# Editing a minibinder against a DUF177 domain-containing protein

The target was a DUF177 domain-containing protein from Candidatus Amoebophilus.

Target sequence: MIKLHEMVIQVPRTDTGSSQEVYQLDDTFFKLFEGNLLETGKLNVNIKLDKTPRHIQLLFSIQGEIELSCDRTLEPFNYPINIERVVHFKIGDEDKELDMDLYMIERQASSIQVAQHIYDFVNLSIPMKRLHPRFADEEEDID

Starting binder: QELSEGQEEYLETFRRILERKAKSLSPESLERLFSEFLENNPEYYEVLREIYDEVIREKERRSQ

Predicted complex (target, then binder):
Amino acid sequence: MIKLHEMVIQVPRTDTGSSQEVYQLDDTFFKLFEGNLLETGKLNVNIKLDKTPRHIQLLFSIQGEIELSCDRTLEPFNYPINIERVVHFKIGDEDKELDMDLYMIERQASSIQVAQHIYDFVNLSIPMKRLHPRFADEEEDID
Amino acid sequence: QELSEGQEEYLETFRRILERKAKSLSPESLERLFSEFLENNPEYYEVLREIYDEVIREKERRSQ
Repeated sequence: MIKLHEMVIQVPRTDTGSSQEVYQLDDTFFKLFEGNLLETGKLNVNIKLDKTPRHIQLLFSIQGEIELSCDRTLEPFNYPINIERVVHFKIGDEDKELDMDLYMIERQASSIQVAQHIYDFVNLSIPMKRLHPRFADEEEDID
Repeated sequence: QELSEGQEEYLETFRRILERKAKSLSPESLERLFSEFLENNPEYYEVLREIYDEVIREKERRSQ
């Protein structure tokens, strides 16, 4: 069982460098978040960290499927997830969020927590309109 | 428009993410985040906007 505090990526101690983390996530991951409404899914997450003297970049690559319920028939179906997102960190004097996908991180930080970012990116990608794929041609035929 | 249970779950998720981000982000940054939700759900603009406006009003009230 994966634990949220263990989901970190290491920040190189040098002025430049790279790190990588790979996760295989299932519904046990989503259940760790209070108020989570996603039931099942399987996701492969690759996170690449690239550091320069003043900046850290995280590239999130998330692929897999989540199970949704069809709005029309209530039957379950798998919704494909294929996300690439970039988060930027300016190296400075405190930890804080500056803007969407932009943070400041303390110079002495040794790692970055990634679990909340993954959770948010997946939830942002899910459509409000949830139709089983067999209805896709009906949606395209409606002007 | 009557919403399905799944759609109501989406709105709850949207509200929770937006409320968390409102603690640190400016209204301008929150609008960009709202635009990302809208890109996936353009036909639901009115319901998403209502929630967004509620979160913005609450954020502005706390800054008084």

All structures and binding effects described here are model predictions, not experimental findings.

1. With T13H in the binder's first helix, its hold on the target was predicted to loosen relative to the starting design, the initial baseline. Threonine had rested against target N123; histidine hydrogen-bonded to that residue and also reached target L37 and Y119. However, binder Y10 left target I126, and binder E43 lost its salt bridge to target K129. Those losses may have outweighed the local gains.

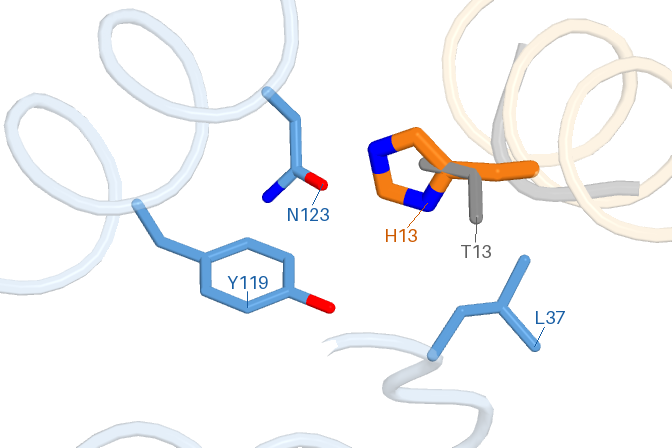
T13H beside target L37, Y119 and N123, with the old side chain in gray, the new one in orange and target residues in blue. In every panel, a dashed line is a polar contact in that particular model; a bond that most other predictions lack is treated as absent in the text.

2. The model suggested that N41R left affinity lower than before. From the loop after the second helix, asparagine had lain against target M128 and hydrogen-bonded to its backbone. Arginine still touched M128 but bonded to the backbone of target L124 and I126 instead, while the binder lost the bonds from its Q7 to target D71 and its E43 to target K129. The shorter side chain probably suited the spacing better.

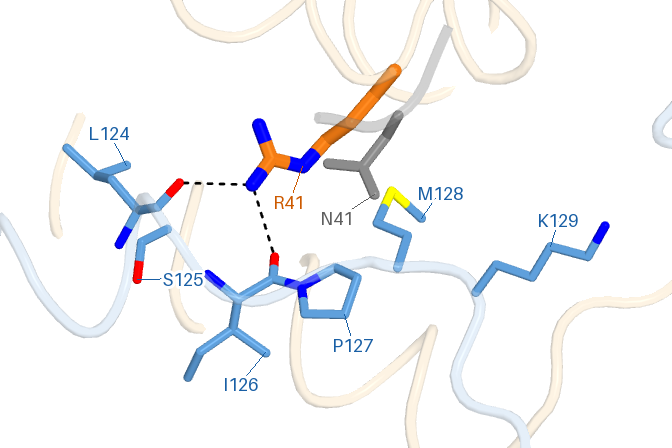
N41R along the target stretch from L124 to K129.

3. After R32Y, the modelled interface was plausibly less stable. This second-helix arginine had formed a salt bridge with target D99, whereas tyrosine settled against target M100. Nonpolar contact was apparently a poor substitute for a positive charge facing the aspartate.

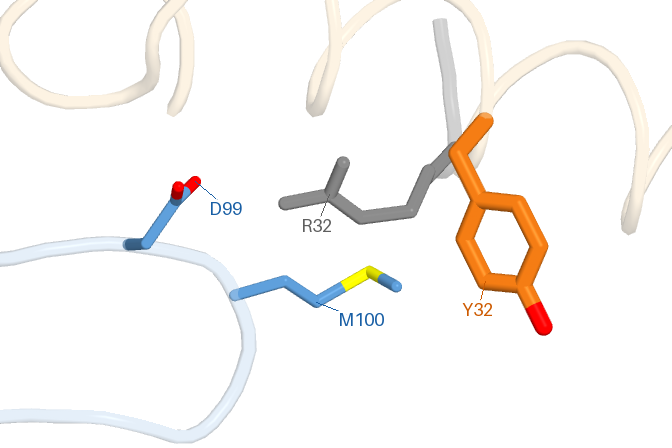
R32Y with target D99 and M100.

4. Next to the baseline, the Y44L variant was predicted to bind far worse. The loop tyrosine had lain against target M128 and K129, and with leucine the binder could no longer be placed reliably on the target. A broad ring may cover those long side chains better, though there was no dependable structure in which to check that.

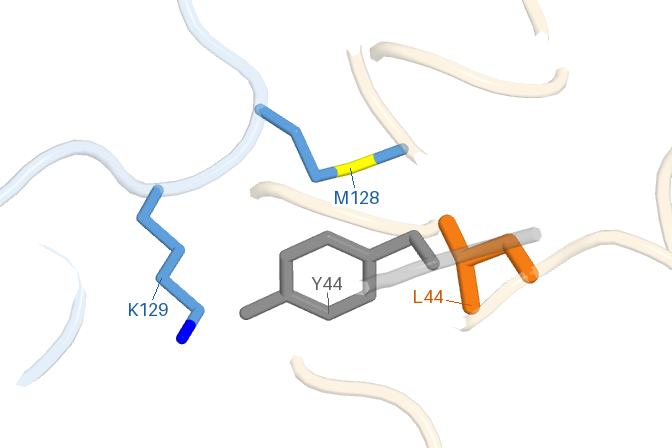
Y44L with target M128 and K129.

5. With Q7W, E12I, K21N and F37L together, the binder's hold was expected to loosen sharply. In the baseline, binder Q7 had engaged target D71 and M128, binder K21 had bonded to target E97 and Y103, and binder F37 had touched target L124. Binder E12 had no lasting partner. The variant gave no trustworthy complex, and the damage could not be assigned to any one edit.

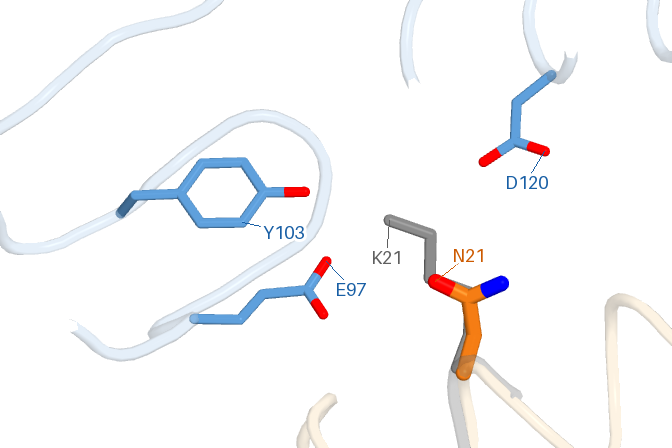
K21N near target E97, Y103 and D120, with the variant laid onto the earlier design's pose.

6. The model put affinity lower after L25T. Leucine, in the loop between the first two helices, had leaned on target E97 and D99, while the smaller threonine met target M100. Nearby, binder K21 traded target E97 and Y103 for D120, and binder R32 lost its salt bridge to target D99. Leucine may therefore have helped keep its charged neighbors aligned with this acidic patch.

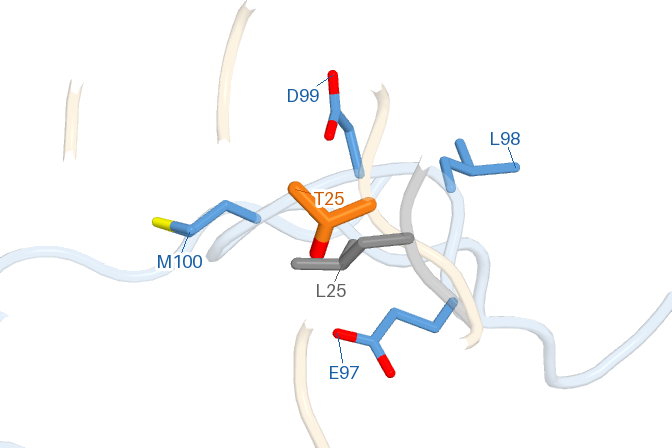
L25T beside target E97, L98, D99 and M100.

7. I17V gave a computed interface that was plausibly less stable. Isoleucine in the first helix had only grazed target D120 and N123. Valine, a carbon shorter, made no persistent contact, and binder Y10 slipped off target I126. Even a lightly engaged side chain may have filled useful space.

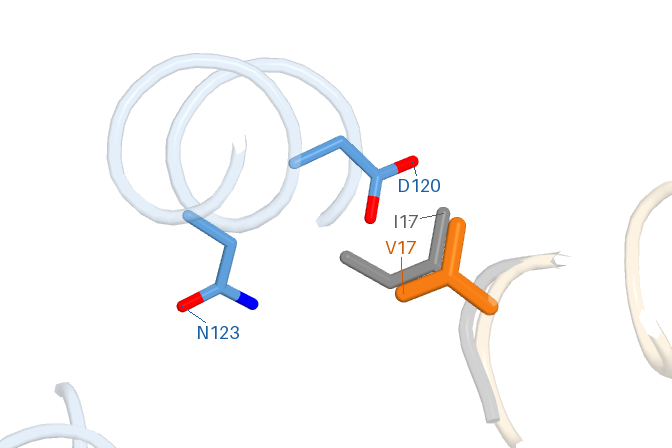
I17V with target D120 and N123.

8. Compared with the baseline, the N41I variant bound far worse in the prediction. Isoleucine stayed against target M128, but its hydrocarbon side chain could not hydrogen-bond to the backbone there. As with arginine, the bonds from binder Q7 and E43 also disappeared. Arginine had at least found other backbone partners and suffered less, which suggests that this loop position needed a polar group.

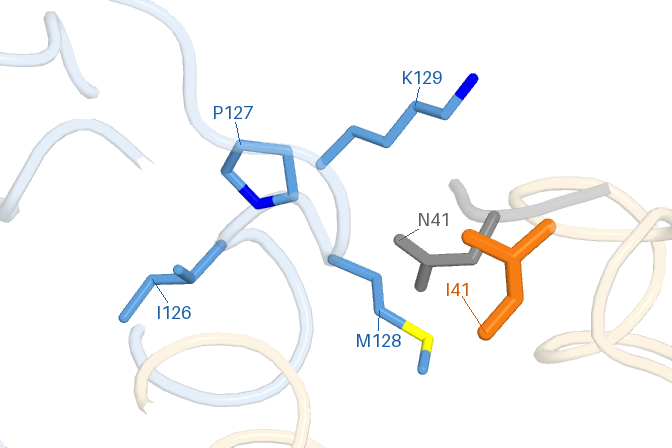
N41I beside target I126, P127, M128 and K129.

9. With Q7R present, the predicted hold on the target weakened greatly. Glutamine, early in the first helix, had hydrogen-bonded to target D71 and nestled against both it and target M128. Arginine kept the M128 contact and formed a salt bridge with D71. That exchange looked favorable, so the contacts did not explain the large loss.

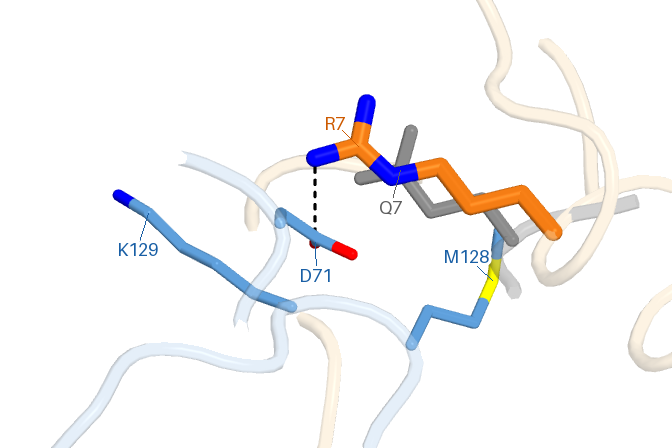
Q7R with target D71, M128 and K129.

10. The model suggested that F37W left affinity about where it was. Both rings reached from the second helix to target L124, a nonpolar partner suited to either. The larger tryptophan found nothing new, and the baseline kept phenylalanine.

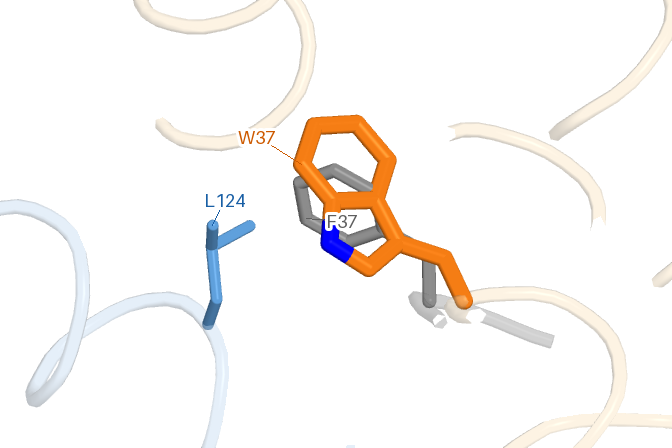
F37W with target L124.

11. After R32K, the predicted interface was plausibly more stable, and this variant became the baseline. Lysine preserved the salt bridge to target D99 and also packed against it. Elsewhere, binder E9 paired with target R130, binder R16 met target G35 and binder K21 settled onto target E97, although binder Y10 left target I126. Together with R32Y, this suggested that the charge mattered and that lysine presented it with a better fit.

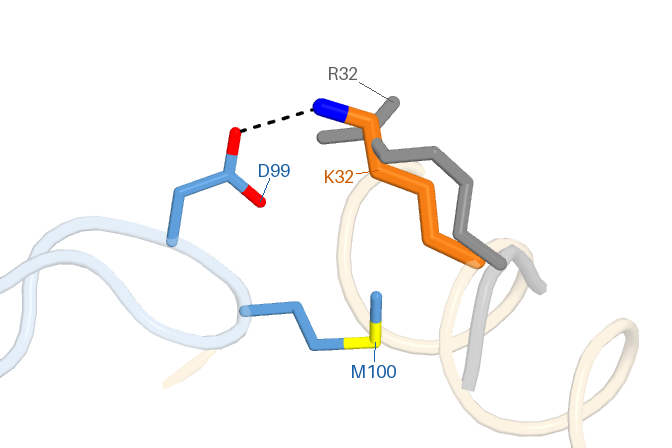
R32K with target D99 and M100.

12. Next to that baseline, the Y10N variant was predicted to bind better, and the edit was carried forward. The first-helix tyrosine had rested on target P127 and M128. Asparagine still touched M128 while hydrogen-bonding to target R130 and the backbone of target I126 and P127. Binder Q7 also gained a bond to the target's M128 backbone, and binder I17 settled against target D120 and L124. A compact amide seemed to suit this loop well enough to offset some lost packing, including that of binder Y44 on target K129.

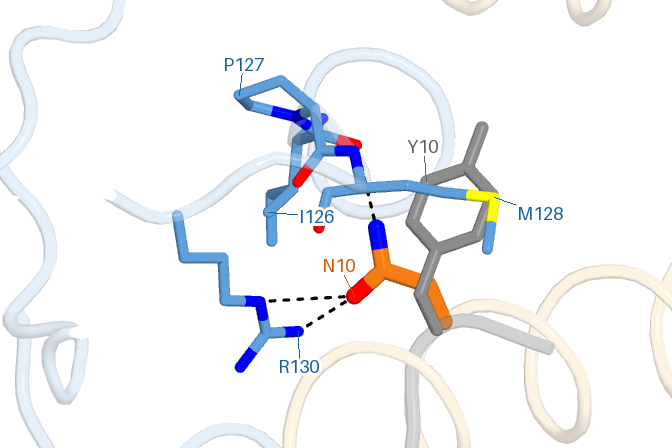
Y10N among target I126, P127, M128 and R130.

13. With I17Q in place, the binder's grip was expected to loosen. Isoleucine by now touched target D120 and L124, and glutamine kept only D120. Binder Q7 also came away from target D71. Alongside I17V, this pointed to a need for a nonpolar side chain of sufficient reach at position 17.

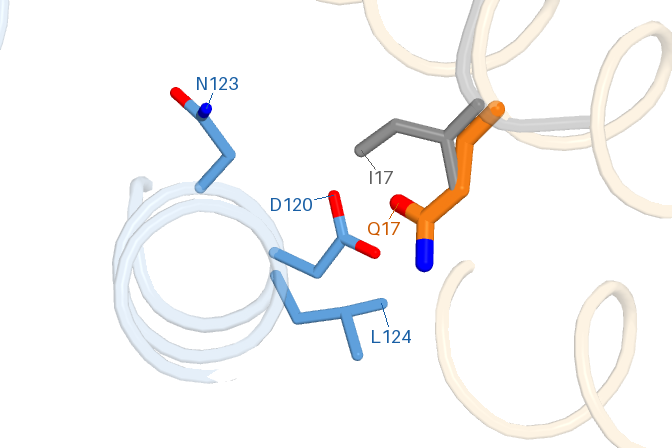
I17Q with target D120, N123 and L124.

14. According to the model, G6E, R20Y, S24Y and N41F together left affinity far lower, and no credible bound arrangement emerged. The backbone of binder G6 had bonded to target R130, binder R20 had formed a salt bridge with target D120, and binder S24 and N41 had hydrogen-bonded to target E97 and M128, respectively. Bulky replacements may have disrupted these polar links, but their separate effects were unknown.

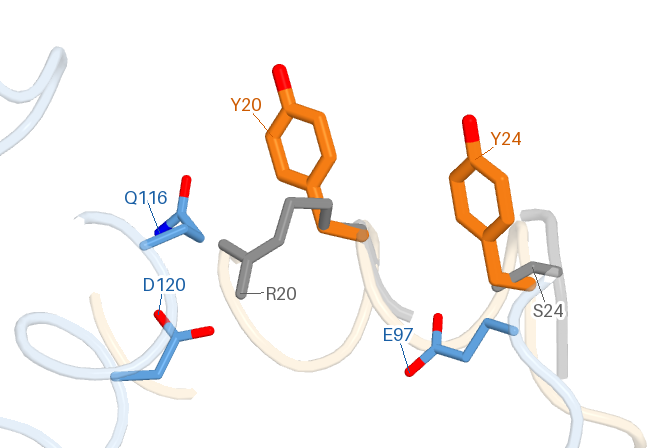
R20Y and S24Y near target E97, Q116 and D120, with the variant laid onto the earlier design's pose.

15. After S4T, E9A, T13F and I51V, the modelled interface was plausibly more stable, and all four edits entered the baseline. Where threonine 13 had touched only target N123, phenylalanine spread across Y119, D120, N123 and L124 on the target's helix. Binder T4, in the opening loop, kept serine's contacts with target D71. Binder A9 stayed on target L37 but gave up the salt bridge to target R130, and position 51 in the third helix remained without a steady partner. The ring's wider coverage was an appealing explanation, though no variant isolated it.

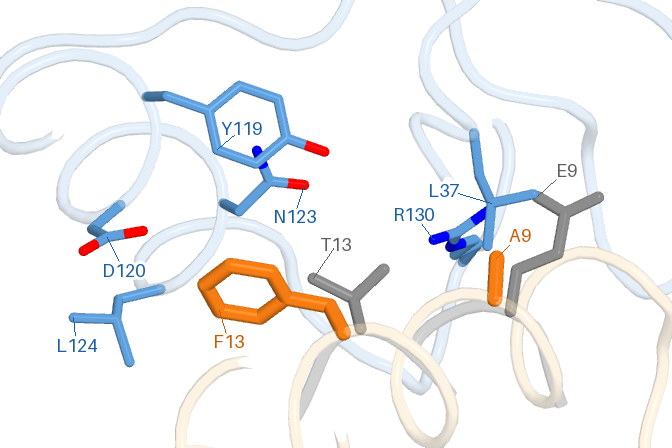
T13F and E9A with target L37, Y119, D120, N123, L124 and R130.

16. Against the updated baseline, the L11W variant was computed to bind worse. Leucine in the first helix had touched target M128, while tryptophan found no consistent partner. Binder Y44 regained target K129, but that did not compensate. The large ring probably could not fit where leucine had met the methionine.

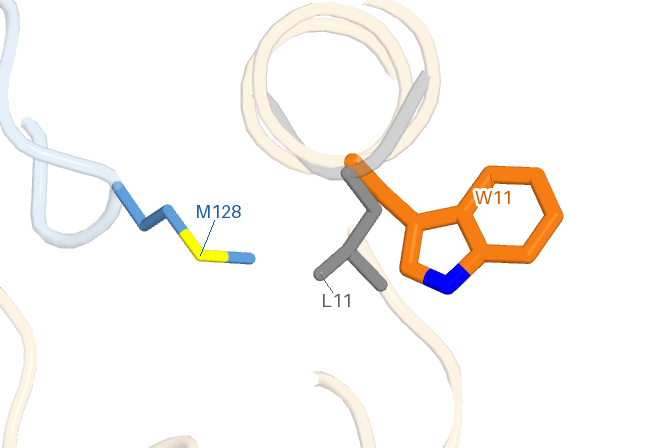
L11W with target M128.

17. With Q7A, the binder's hold was predicted to stay about the same, and the baseline kept glutamine. Alanine still touched target M128 but lost the hydrogen bonds to its backbone and to target D71. Those bonds apparently added little, so the earlier Q7R penalty may have come from arginine's bulk or charge.

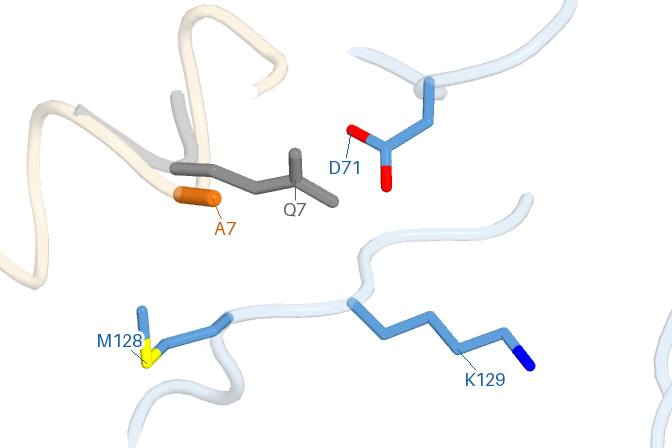
Q7A with target D71, M128 and K129.

18. The model suggested that F13E, S29K, E43R and Y44E left affinity far lower than before. Glutamate 13 hydrogen-bonded to target Y119 but no longer covered target D120 and L124, perhaps repelled by the aspartate. In the second helix, lysine 29 swapped serine's bond to target D99 for one to the backbone of target L98. Arginine 43 lost the salt bridge to target K129, while glutamate 44 lay against target M128 and K129. Any of these edits could have contributed.

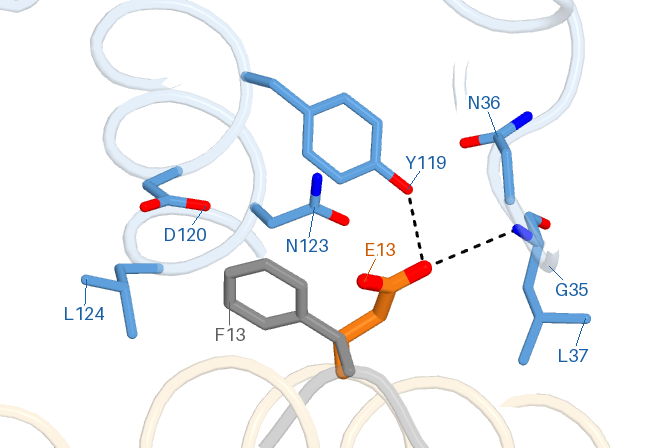
F13E among target residues including L37, Y119, D120, N123 and L124.

The best design overall was variant 15, which carried S4T, E9A, Y10N, T13F, R32K and I51V. It was predicted to bind far better than the starting design, with a confidently modelled interface.

Final binder: QELTEGQEANLEFFRRILERKAKSLSPESLEKLFSEFLENNPEYYEVLREVYDEVIREKERRSQ

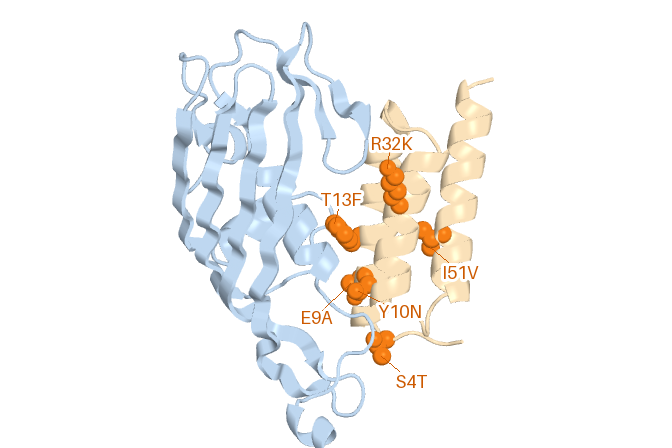
The whole final complex, with the target in pale blue, the binder in pale orange and side chains that differ from the start as orange spheres.

Along the target's loop from I126 to R130, the predictions favored short amides that could bond to backbone, namely asparagine at binder positions 10 and 41. Around target M128, they preferred leucine to tryptophan at binder position 11 and tyrosine to leucine at 44. Binder position 7 accepted glutamine or alanine, but arginine was costly despite its salt bridge.

On the target's helix from Y119 to L124, the favored binder surface was largely nonpolar: isoleucine at 17, an aromatic ring at 37 and, as part of a combined change, phenylalanine at 13, where histidine had fared worse than threonine. The acidic patch at target E97 and D99 was best met by a positive charge at binder position 32, preferably lysine, with binder L25 and K21 alongside.

The predictions argued against shrinking binder residues 17 or 25, replacing the asparagine at 41, removing the charge at 32, or replacing several established polar contacts at once. A new hydrogen bond or salt bridge was not enough by itself to improve predicted binding, especially when contacts elsewhere were lost.